# Reading a nanobody interface on a SnoaL-like protein

The starting design was a 116-residue nanobody that set all three CDRs against a SnoaL-like domain-containing protein, on a site built largely from loops. Every structure and binding outcome described here was computed, with no affinity measurement behind it.

Target sequence: MTELRKTVEEFWAAAEARDWEAFAGTLAEDVAYEAPLSRERVRGREAYVRFNREFPGDWHVRVERIVAEDGQAVSWIRFTLGDEVNVGISFFTGDGSGRITAVTDFWPDPYEPPANRAHLTERF

Starting nanobody: EVQLVESGGGLVQPGRSLTLSCAASGFPVSKKAMGWYRQAPGKQRELVAAISSKSTRYADSVKGRFTISRDNAKNSIYLQMNSLRPEDTALYYCAAVRRHRPPDYWGQGTQVTVSS

Backbone model:
């Protein structure tokens, strides 16, 4: 198990617990967050903690999978808020101490499949 | 078909109270995180209060003065606004809150104007 994998597990567990001190502890001081699909960026640990802390609602996150190798990791999480269920895919870069230095975030929307291939698939 | 109908806005003096209502149809409010948003002239729409199954959250600017609630039987949410200030003047909307996207549906909004 890489140090970054453990750090990412702690990152998500802290977010779920609303333990913002532990959450901040997983991050480098100069961590950078980017969301390419919305072209949003947050710079710095304090701002990124605030970005997460201020999101409203009784939301929950559950880790479905983490794939990690030296200095990089990807998580697939299940996000819920009320009856909404979403997928979150996050790419992480770590430093030599195992702290997160970069997060690149993707939150795809559910969509209905094209009708022209319904005969080839099952729905789940 | 989703519809959201806000009501209860008006012109009031500073320090007074108003209660806003939002009647929803096409989905049960009990299964959504619902919110009240406001848009002042020349400003972006901002979330001021949100309610989900067991939690509420408020913007710092309204904390202690505004209370969000819901009535699942009437499929409605409410915003009790106490100690109103001129800076609360805005068009108020209700909507289902989403994590990473704007709400899919908006009502027409209800105007709140606070002035002496």
């Amino acid at each position: 198990m890489t140090e970054l994998r453990k750090t990412v597990e702690e990152f998500w567990a802290a977010a779920e617990a609303r333990d913002w001190e532990a959450f901040a502890g997983t991050l480098a001081e100069d961590v950078a967050y980017e969301a390419p699909l919305s072209r949003e960026r947050v710079r710095g640990r304090e701002a990124y903690v605030r970005f997460n802390r201020e999101f409203p609602g009784d939301w929950h996150v559950r880790v479905e999978r983490i794939v990690a190798e030296d200095g990089q990791a990807v998580s697939w999480i299940r996000f819920t808020l009320g009856d909404e269920v979403n997928v979150g895919i996050s790419f992480f870069t770590g430093d030599g101490s195992g702290r997160i230095t970069a997060v690149t975030d993707f939150w795809p929307d559910p969509y209905e499949p094209p009708a022209n291939r319904a005969h080839l698939t099952e729905r789940f | 078909e989703v519809q959201l109908v806000e009501s209860g806005g008006g012109l009031v003096q500073p320090g007074r109270s108003l209660t806003l209502s939002c009647a929803a149809s096409g989905f049960p409010v009990s299964k959504k995180a619902m919110g009240w948003y406001r848009q002042a002239p020349g400003k972006q729409r901002e979330l001021v209060a949100a309610i989900s199954s067991k939690s509420t959250r408020y913007a710092d600017s309204v904390k202690g003065r505004f209370t969000i609630s819901r009535d699942n039987a009437k499929n409605s949410i409410y915003l009790q606004m106490n100690s109103l200030r001129p800076e609360d003047t805005a068009l108020y909307y209700c909507a289902a809150v989403r994590r990473h996207r704007p709400p899919d549906y908006w009502g027409q909004g209800t105007q709140v104007t606070v002035s002496s």

Numbering runs sequentially along each chain and follows no antibody scheme.

The site combined hydrophobic side chains with several acidic ones. In CDR1, Lys31 made a backbone-to-backbone hydrogen bond with target Asp83, Lys32 formed a salt bridge with the same aspartate, and Ala33 rested against target Leu81. In CDR2, Ala50 and Arg57 lay against target Pro56, while Ser52 and Arg57 hydrogen-bonded to the target backbone at Asp58 and Glu54, respectively.

CDR3 was strongly basic. Its Arg98 paired with target Glu84 and Asp109, Arg99 lay across target Phe55 and Phe79, and His100 hydrogen-bonded to target Trp107. Binder Arg101 engaged both the backbone of that tryptophan and the carboxylate of target Asp109.

## Step 1. Arg98Tyr

Predicted affinity was essentially unchanged by Arg98Tyr in CDR3. The tyrosine leaned on target Glu84 but gave up the salt bridges to Glu84 and Asp109, and binder Arg101 lost its hydrogen bond to target Trp107. New contacts from binder Arg99 to target Glu84 and from binder His100 to target Phe79 may have compensated. The starting sequence remained the working design.

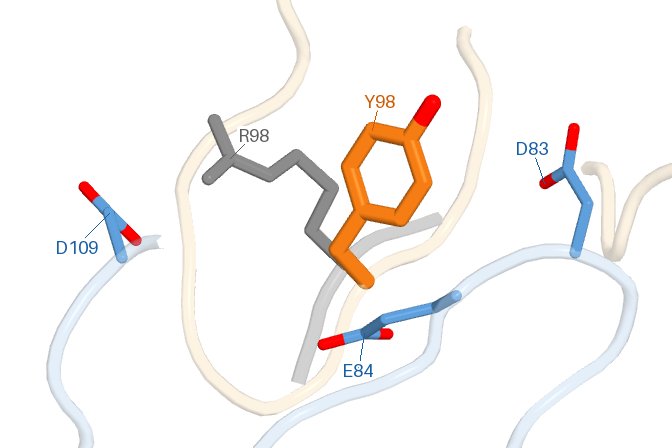
Arg98Tyr beside target Asp83, Glu84 and Asp109, with the old side chain gray, the new one orange and target residues blue. The close-ups each come from a single predicted structure, whose polar contacts are dashed; the text counts only contacts that most of the models share.

## Step 2. Ser55Leu

Ser55Leu, in CDR2, left predicted affinity about level and was not kept. The serine had only grazed target Gly57, and leucine merely brushed Gly57 and Asp58. The position seemed too peripheral for the added hydrophobic surface to be usefully buried.

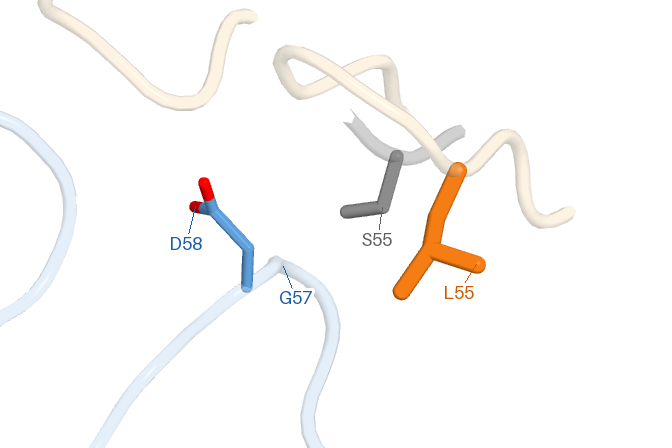
Ser55Leu near target Gly57 and Asp58.

## Step 3. Val97Tyr/Arg101Tyr

Predicted affinity decreased sharply with the CDR3 pair Val97Tyr/Arg101Tyr, which was discarded. The variant could not be placed reliably, so only the old contacts offered clues. Val97 had sat just within reach of target Pro56, Leu81 and Glu84, where a tyrosine might have been crowded, and replacing Arg101 removed the charge that paired with target Asp109. Either replacement, or both, could have been responsible.

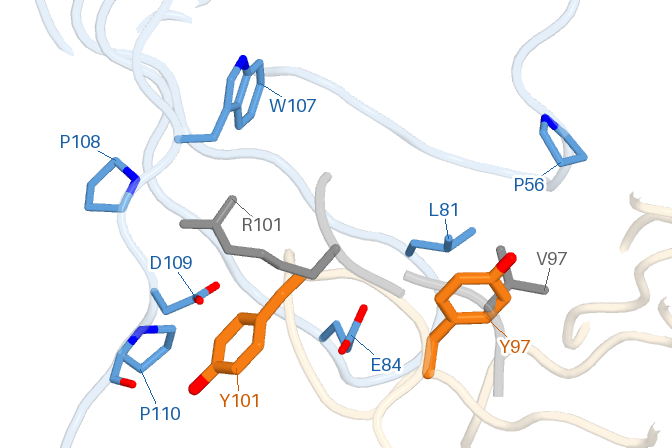
Val97Tyr/Arg101Tyr laid onto the earlier design's pose, with target Pro56, Leu81, Glu84, Trp107 and Asp109.

## Step 4. Arg99Ser

With Arg99Ser in CDR3, predicted affinity was lower, and the arginine stayed. Its long side chain had covered target Phe55 and Phe79, a reminder that arginine offers aromatic rings a flat guanidinium and an aliphatic stem. Serine was probably too short to do the same, although the variant's binding geometry was uncertain.

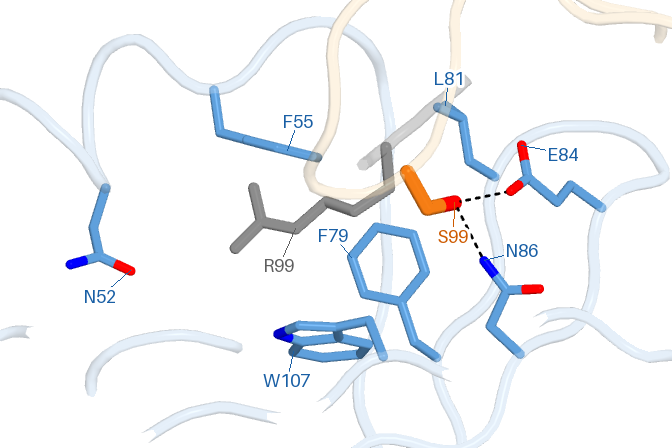
Arg99Ser with surrounding target residues, including Asn52, Phe55, Phe79 and Trp107.

## Step 5. Ala33Phe

The CDR1 replacement Ala33Phe made no clear difference to predicted affinity and was set aside. Alanine had met only target Leu81, whereas the ring also reached Pro56 and Gly57. The contacts did not explain why that wider coverage brought no gain; accommodating a rigid ring may have carried an offsetting cost.

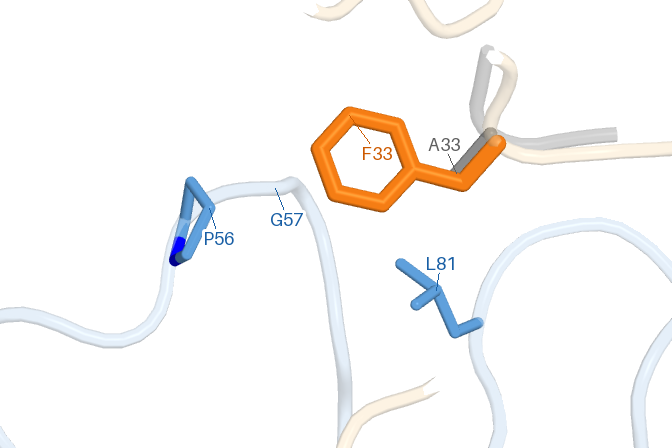
Ala33Phe against target Pro56, Gly57 and Leu81.

## Step 6. Ser52Asn/Arg57Tyr

Ser52Asn/Arg57Tyr, both in CDR2, decreased predicted affinity and went no further. The original residues had hydrogen-bonded to the target backbone at Asp58 and Glu54, with the arginine also lying along target Pro56. Disturbing this arrangement may have loosened CDR2, but no dependable model of the complex emerged, and the two effects could not be separated.

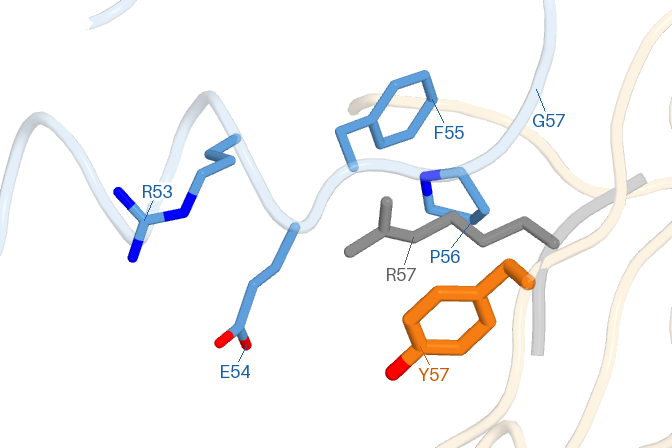
Arg57Tyr beside the target stretch from Arg53 to Gly57.

## Step 7. Val97Ile

Predicted affinity held steady with Val97Ile in CDR3. Like valine, isoleucine made only glancing contacts, still with target Pro56 and Leu81 but now with Phe55 in place of Glu84. Binder Ser52, Ser53 and Lys54 gained hydrogen bonds to target Asp58 without evident benefit, and the working design kept its valine.

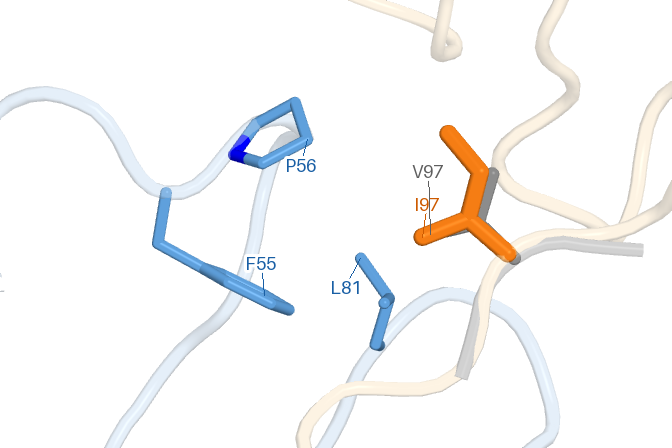
Val97Ile near target Phe55, Pro56 and Leu81.

## Step 8. Arg101Ile

Arg101Ile gave a lower predicted affinity and was dropped. An isoleucine side chain at this CDR3 position could supply neither the salt bridge to target Asp109 nor the hydrogen bond to the backbone of target Trp107. The variant's placement was unresolved, but the result suggested that a long, basic donor suited this spot, consistent with step 3.

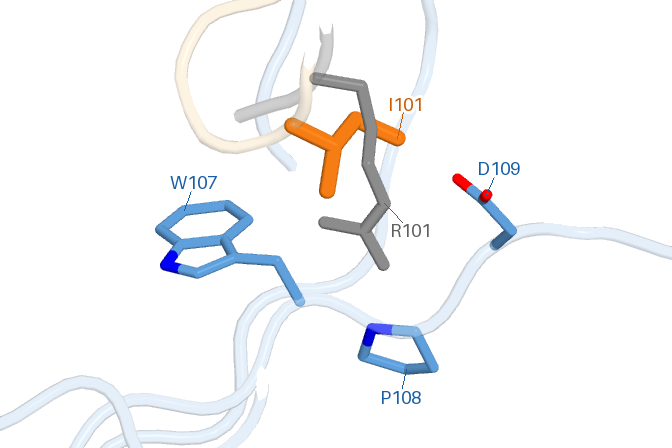
Arg101Ile beside target Trp107, Pro108 and Asp109.

## Step 9. Ala33Leu

Predicted affinity increased greatly with Ala33Leu, and this variant became the working design. From CDR1, leucine retained the contact with target Leu81 and extended to Phe55, Pro56 and Gly57. Binder Val97 also settled against target Phe55, and binder Lys54 gained a salt bridge to target Asp58. The branched, flexible side chain probably filled a hydrophobic space that alanine left open and phenylalanine fitted less comfortably.

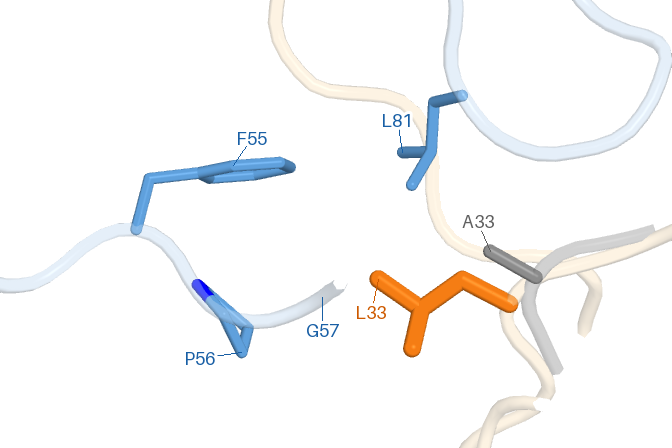
Ala33Leu among target Phe55, Pro56, Gly57 and Leu81.

## Step 10. Ser52Gln

Adding Ser52Gln in CDR2 made predicted affinity higher, and it was carried forward with Leu33. In the working design, the serine had been only faintly in touch with target Asp58. Glutamine lay against target Gly57 and Asp58 and hydrogen-bonded to the latter's backbone. Its longer reach apparently outweighed the loss of the salt bridge between binder Lys54 and target Asp58.

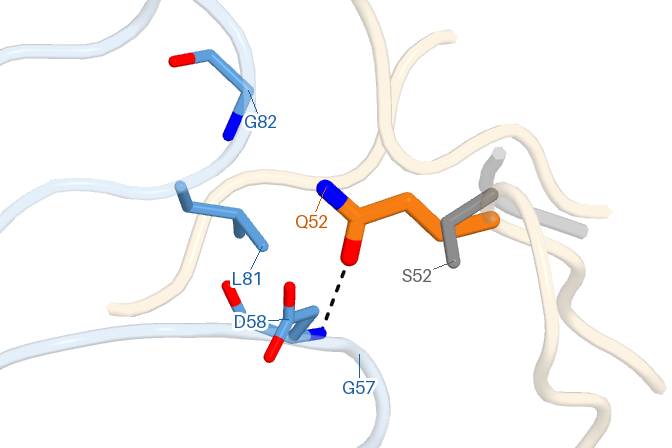
Ser52Gln with target Gly57, Asp58, Leu81 and Gly82.

## Step 11. Gln52Arg/Arg98Tyr

The combination Gln52Arg/Arg98Tyr decreased predicted affinity and was rejected. Arg52 formed a salt bridge with target Asp58 and reached Leu81, but lacked the glutamine's backbone hydrogen bond. Tyr98 stayed against target Glu84 without the arginine's salt bridges, and binder Lys31, Leu33 and Arg101 also lost contacts. Because Arg98Tyr had been neutral in step 1, suspicion fell on Arg52, although that comparison came from a different background.

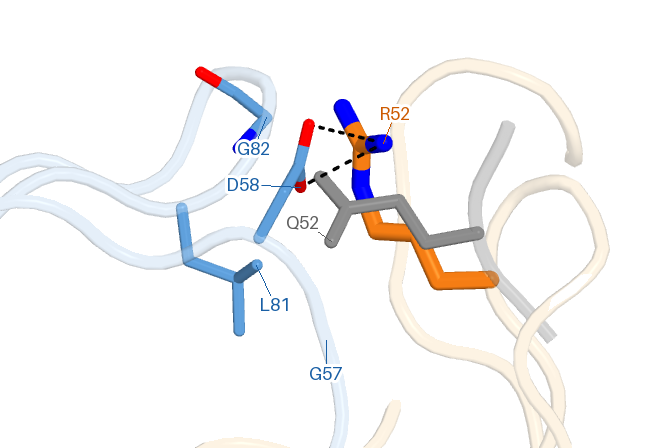
Gln52Arg with target Gly57, Asp58, Leu81 and Gly82.

## Step 12. Leu33Asp/Val97Trp

Predicted affinity was far lower with Leu33Asp/Val97Trp, so the working design stood. Leu33 had covered target Phe55, Pro56, Gly57 and Leu81, with Val97 sharing Phe55. Aspartate would have been costly to bury there, particularly on an acidic site, and tryptophan may have been too bulky. With both replaced and no trustworthy bound structure, their shares of the loss remained unknown.

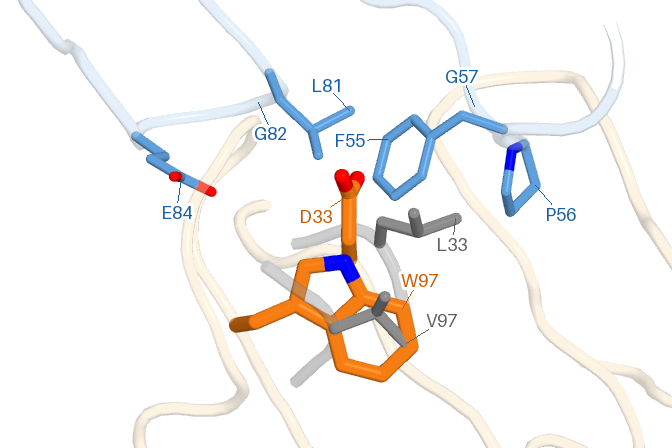
Leu33Asp/Val97Trp laid onto the earlier design's pose, with target Phe55, Pro56, Gly57 and Leu81.

## Step 13. Arg98Tyr

Made alone in the working design, Arg98Tyr left predicted affinity about the same and was not adopted. Tyrosine preserved the contact with target Glu84, while the salt bridges to Glu84 and Asp109 disappeared, as did the hydrogen bond from binder Arg101 to target Trp107. Charge at binder position 98 therefore looked dispensable, which pointed to Gln52Arg as the liability in step 11.

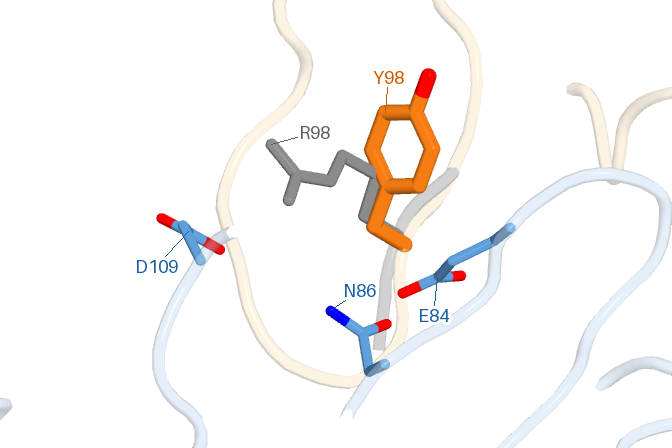
Arg98Tyr beside target Glu84, Asn86 and Asp109.

## Step 14. Ser55Thr/Arg57Phe

With Ser55Thr/Arg57Phe in CDR2, predicted affinity increased, and both replacements entered the working design. Thr55 skimmed target Gly57 and Asp58, where serine had made no lasting contact. Phe57 rested on target Pro56 but gave up the arginine's hydrogen bond and salt bridge to Glu54, and binder Leu33 slipped away from target Phe55.

The contacts alone did not account for the gain. Aromatic rings stack well on proline, which offered a plausible reason, but neither replacement was tested alone, and the similar Tyr57 had been part of an unfavorable pair in step 6.

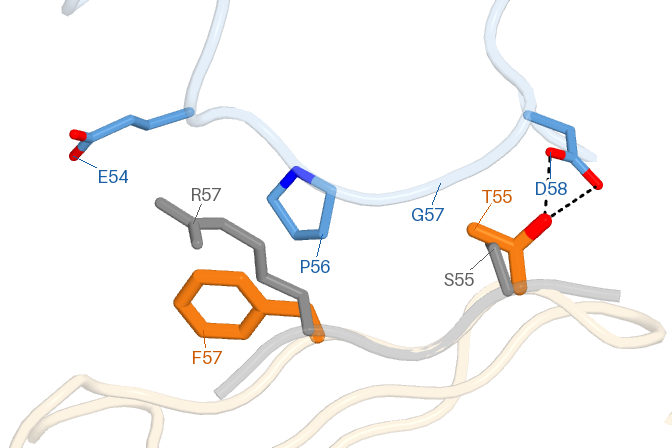
Ser55Thr/Arg57Phe along target Glu54, Pro56, Gly57 and Asp58.

## Step 15. Leu33Phe

Leu33Phe lowered predicted affinity, and leucine was retained in CDR1. Both side chains met target Pro56, Gly57 and Leu81, but with the ring present, binder Val97 lost its hold on target Phe55. Together with step 5, where phenylalanine had merely matched alanine, this suggested that shape mattered here as well as hydrophobicity.

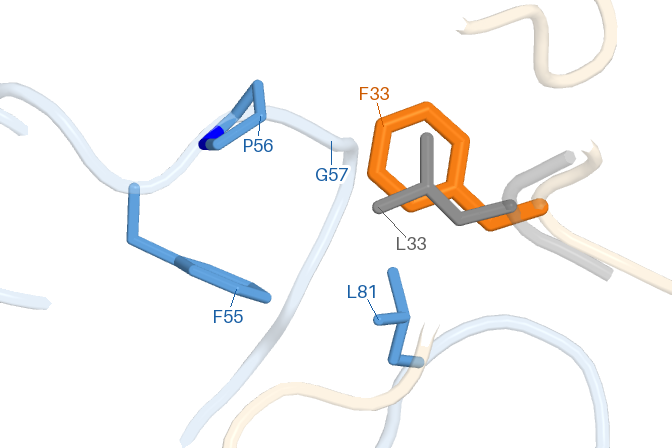
Leu33Phe among target Phe55, Pro56, Gly57 and Leu81.

## Step 16. Arg98Pro

Predicted affinity decreased with Arg98Pro, which was left out. Proline scarcely reached target Phe55 and Glu84 and formed no salt bridges. Binder Arg101 lost both its hydrogen bond to target Trp107 and its close fit against Asp109, although binder Leu33 regained target Phe55. Since uncharged tyrosine had been tolerated, the likelier causes were reduced contact with target Glu84 or proline's constraint on the CDR3 backbone.

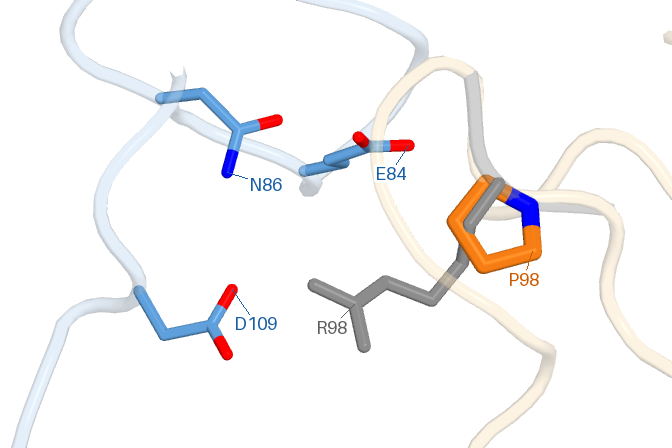
Arg98Pro beside target Glu84, Asn86 and Asp109.

## Step 17. Ser53Arg

Ser53Arg, in CDR2, had no appreciable effect on predicted affinity and was not taken up. Serine had made no consistent contact, and arginine only brushed target Asp58 without forming a salt bridge. Simply bringing a positive charge near an acid appeared insufficient.

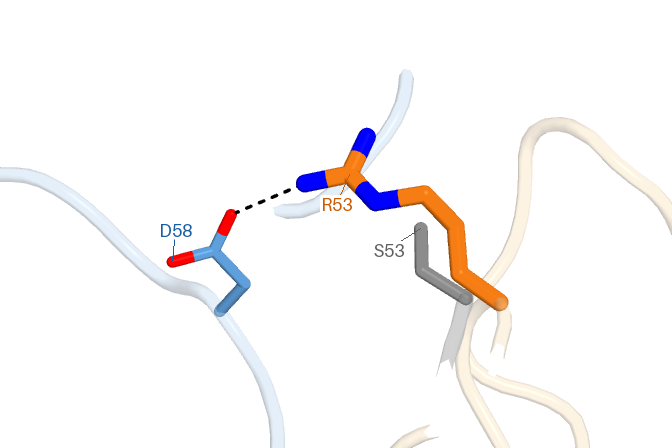
Ser53Arg near target Asp58.

## The resulting design and what the target favors

The best design overall was that of step 14, carrying Ala33Leu/Ser52Gln/Ser55Thr/Arg57Phe. Its predicted affinity was far higher than that of the start, and its interface was modelled with confidence.

Final nanobody: EVQLVESGGGLVQPGRSLTLSCAASGFPVSKKLMGWYRQAPGKQRELVAAIQSKTTFYADSVKGRFTISRDNAKNSIYLQMNSLRPEDTALYYCAAVRRHRPPDYWGQGTQVTVSS

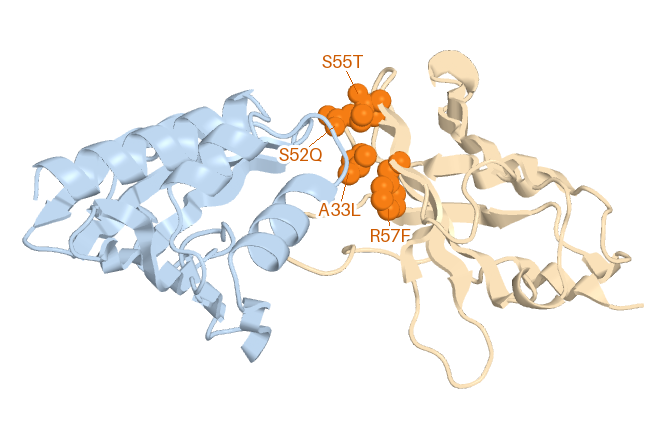
The whole final complex, with the target pale blue, the binder pale orange and the side chains that differ from the start as orange spheres.

Above all, the predictions favored a medium-sized aliphatic side chain at binder position 33, where leucine covered target Pro56, Gly57 and Leu81. In CDR2 they favored glutamine at 52, a neutral residue long enough to hydrogen-bond to the backbone of target Asp58. They also favored Thr55 and Phe57 as a pair, with the ring on target Pro56.

The remaining interface rested on retained residues. Binder Lys31 and Lys32 held target Asp83, though neither was varied, and the likewise untested His100 met target Phe79 and Trp107. The predictions preferred arginine at binder position 99, over target Phe55 and Phe79, and at 101, against target Trp107 and Asp109. They accepted valine or isoleucine at binder position 97 and arginine or tyrosine at 98.

They disfavored replacing the binder's Leu33 with phenylalanine, Gln52 with arginine, Arg98 with proline, Arg99 with serine or Arg101 with isoleucine. The largest predicted losses came from pairs that combined a bulky aromatic at 97 with either Asp33 or Tyr101. Although the site was acidic, the predicted gains came with a closer fit around its hydrophobic patch and neighboring backbone, and none required added positive charge.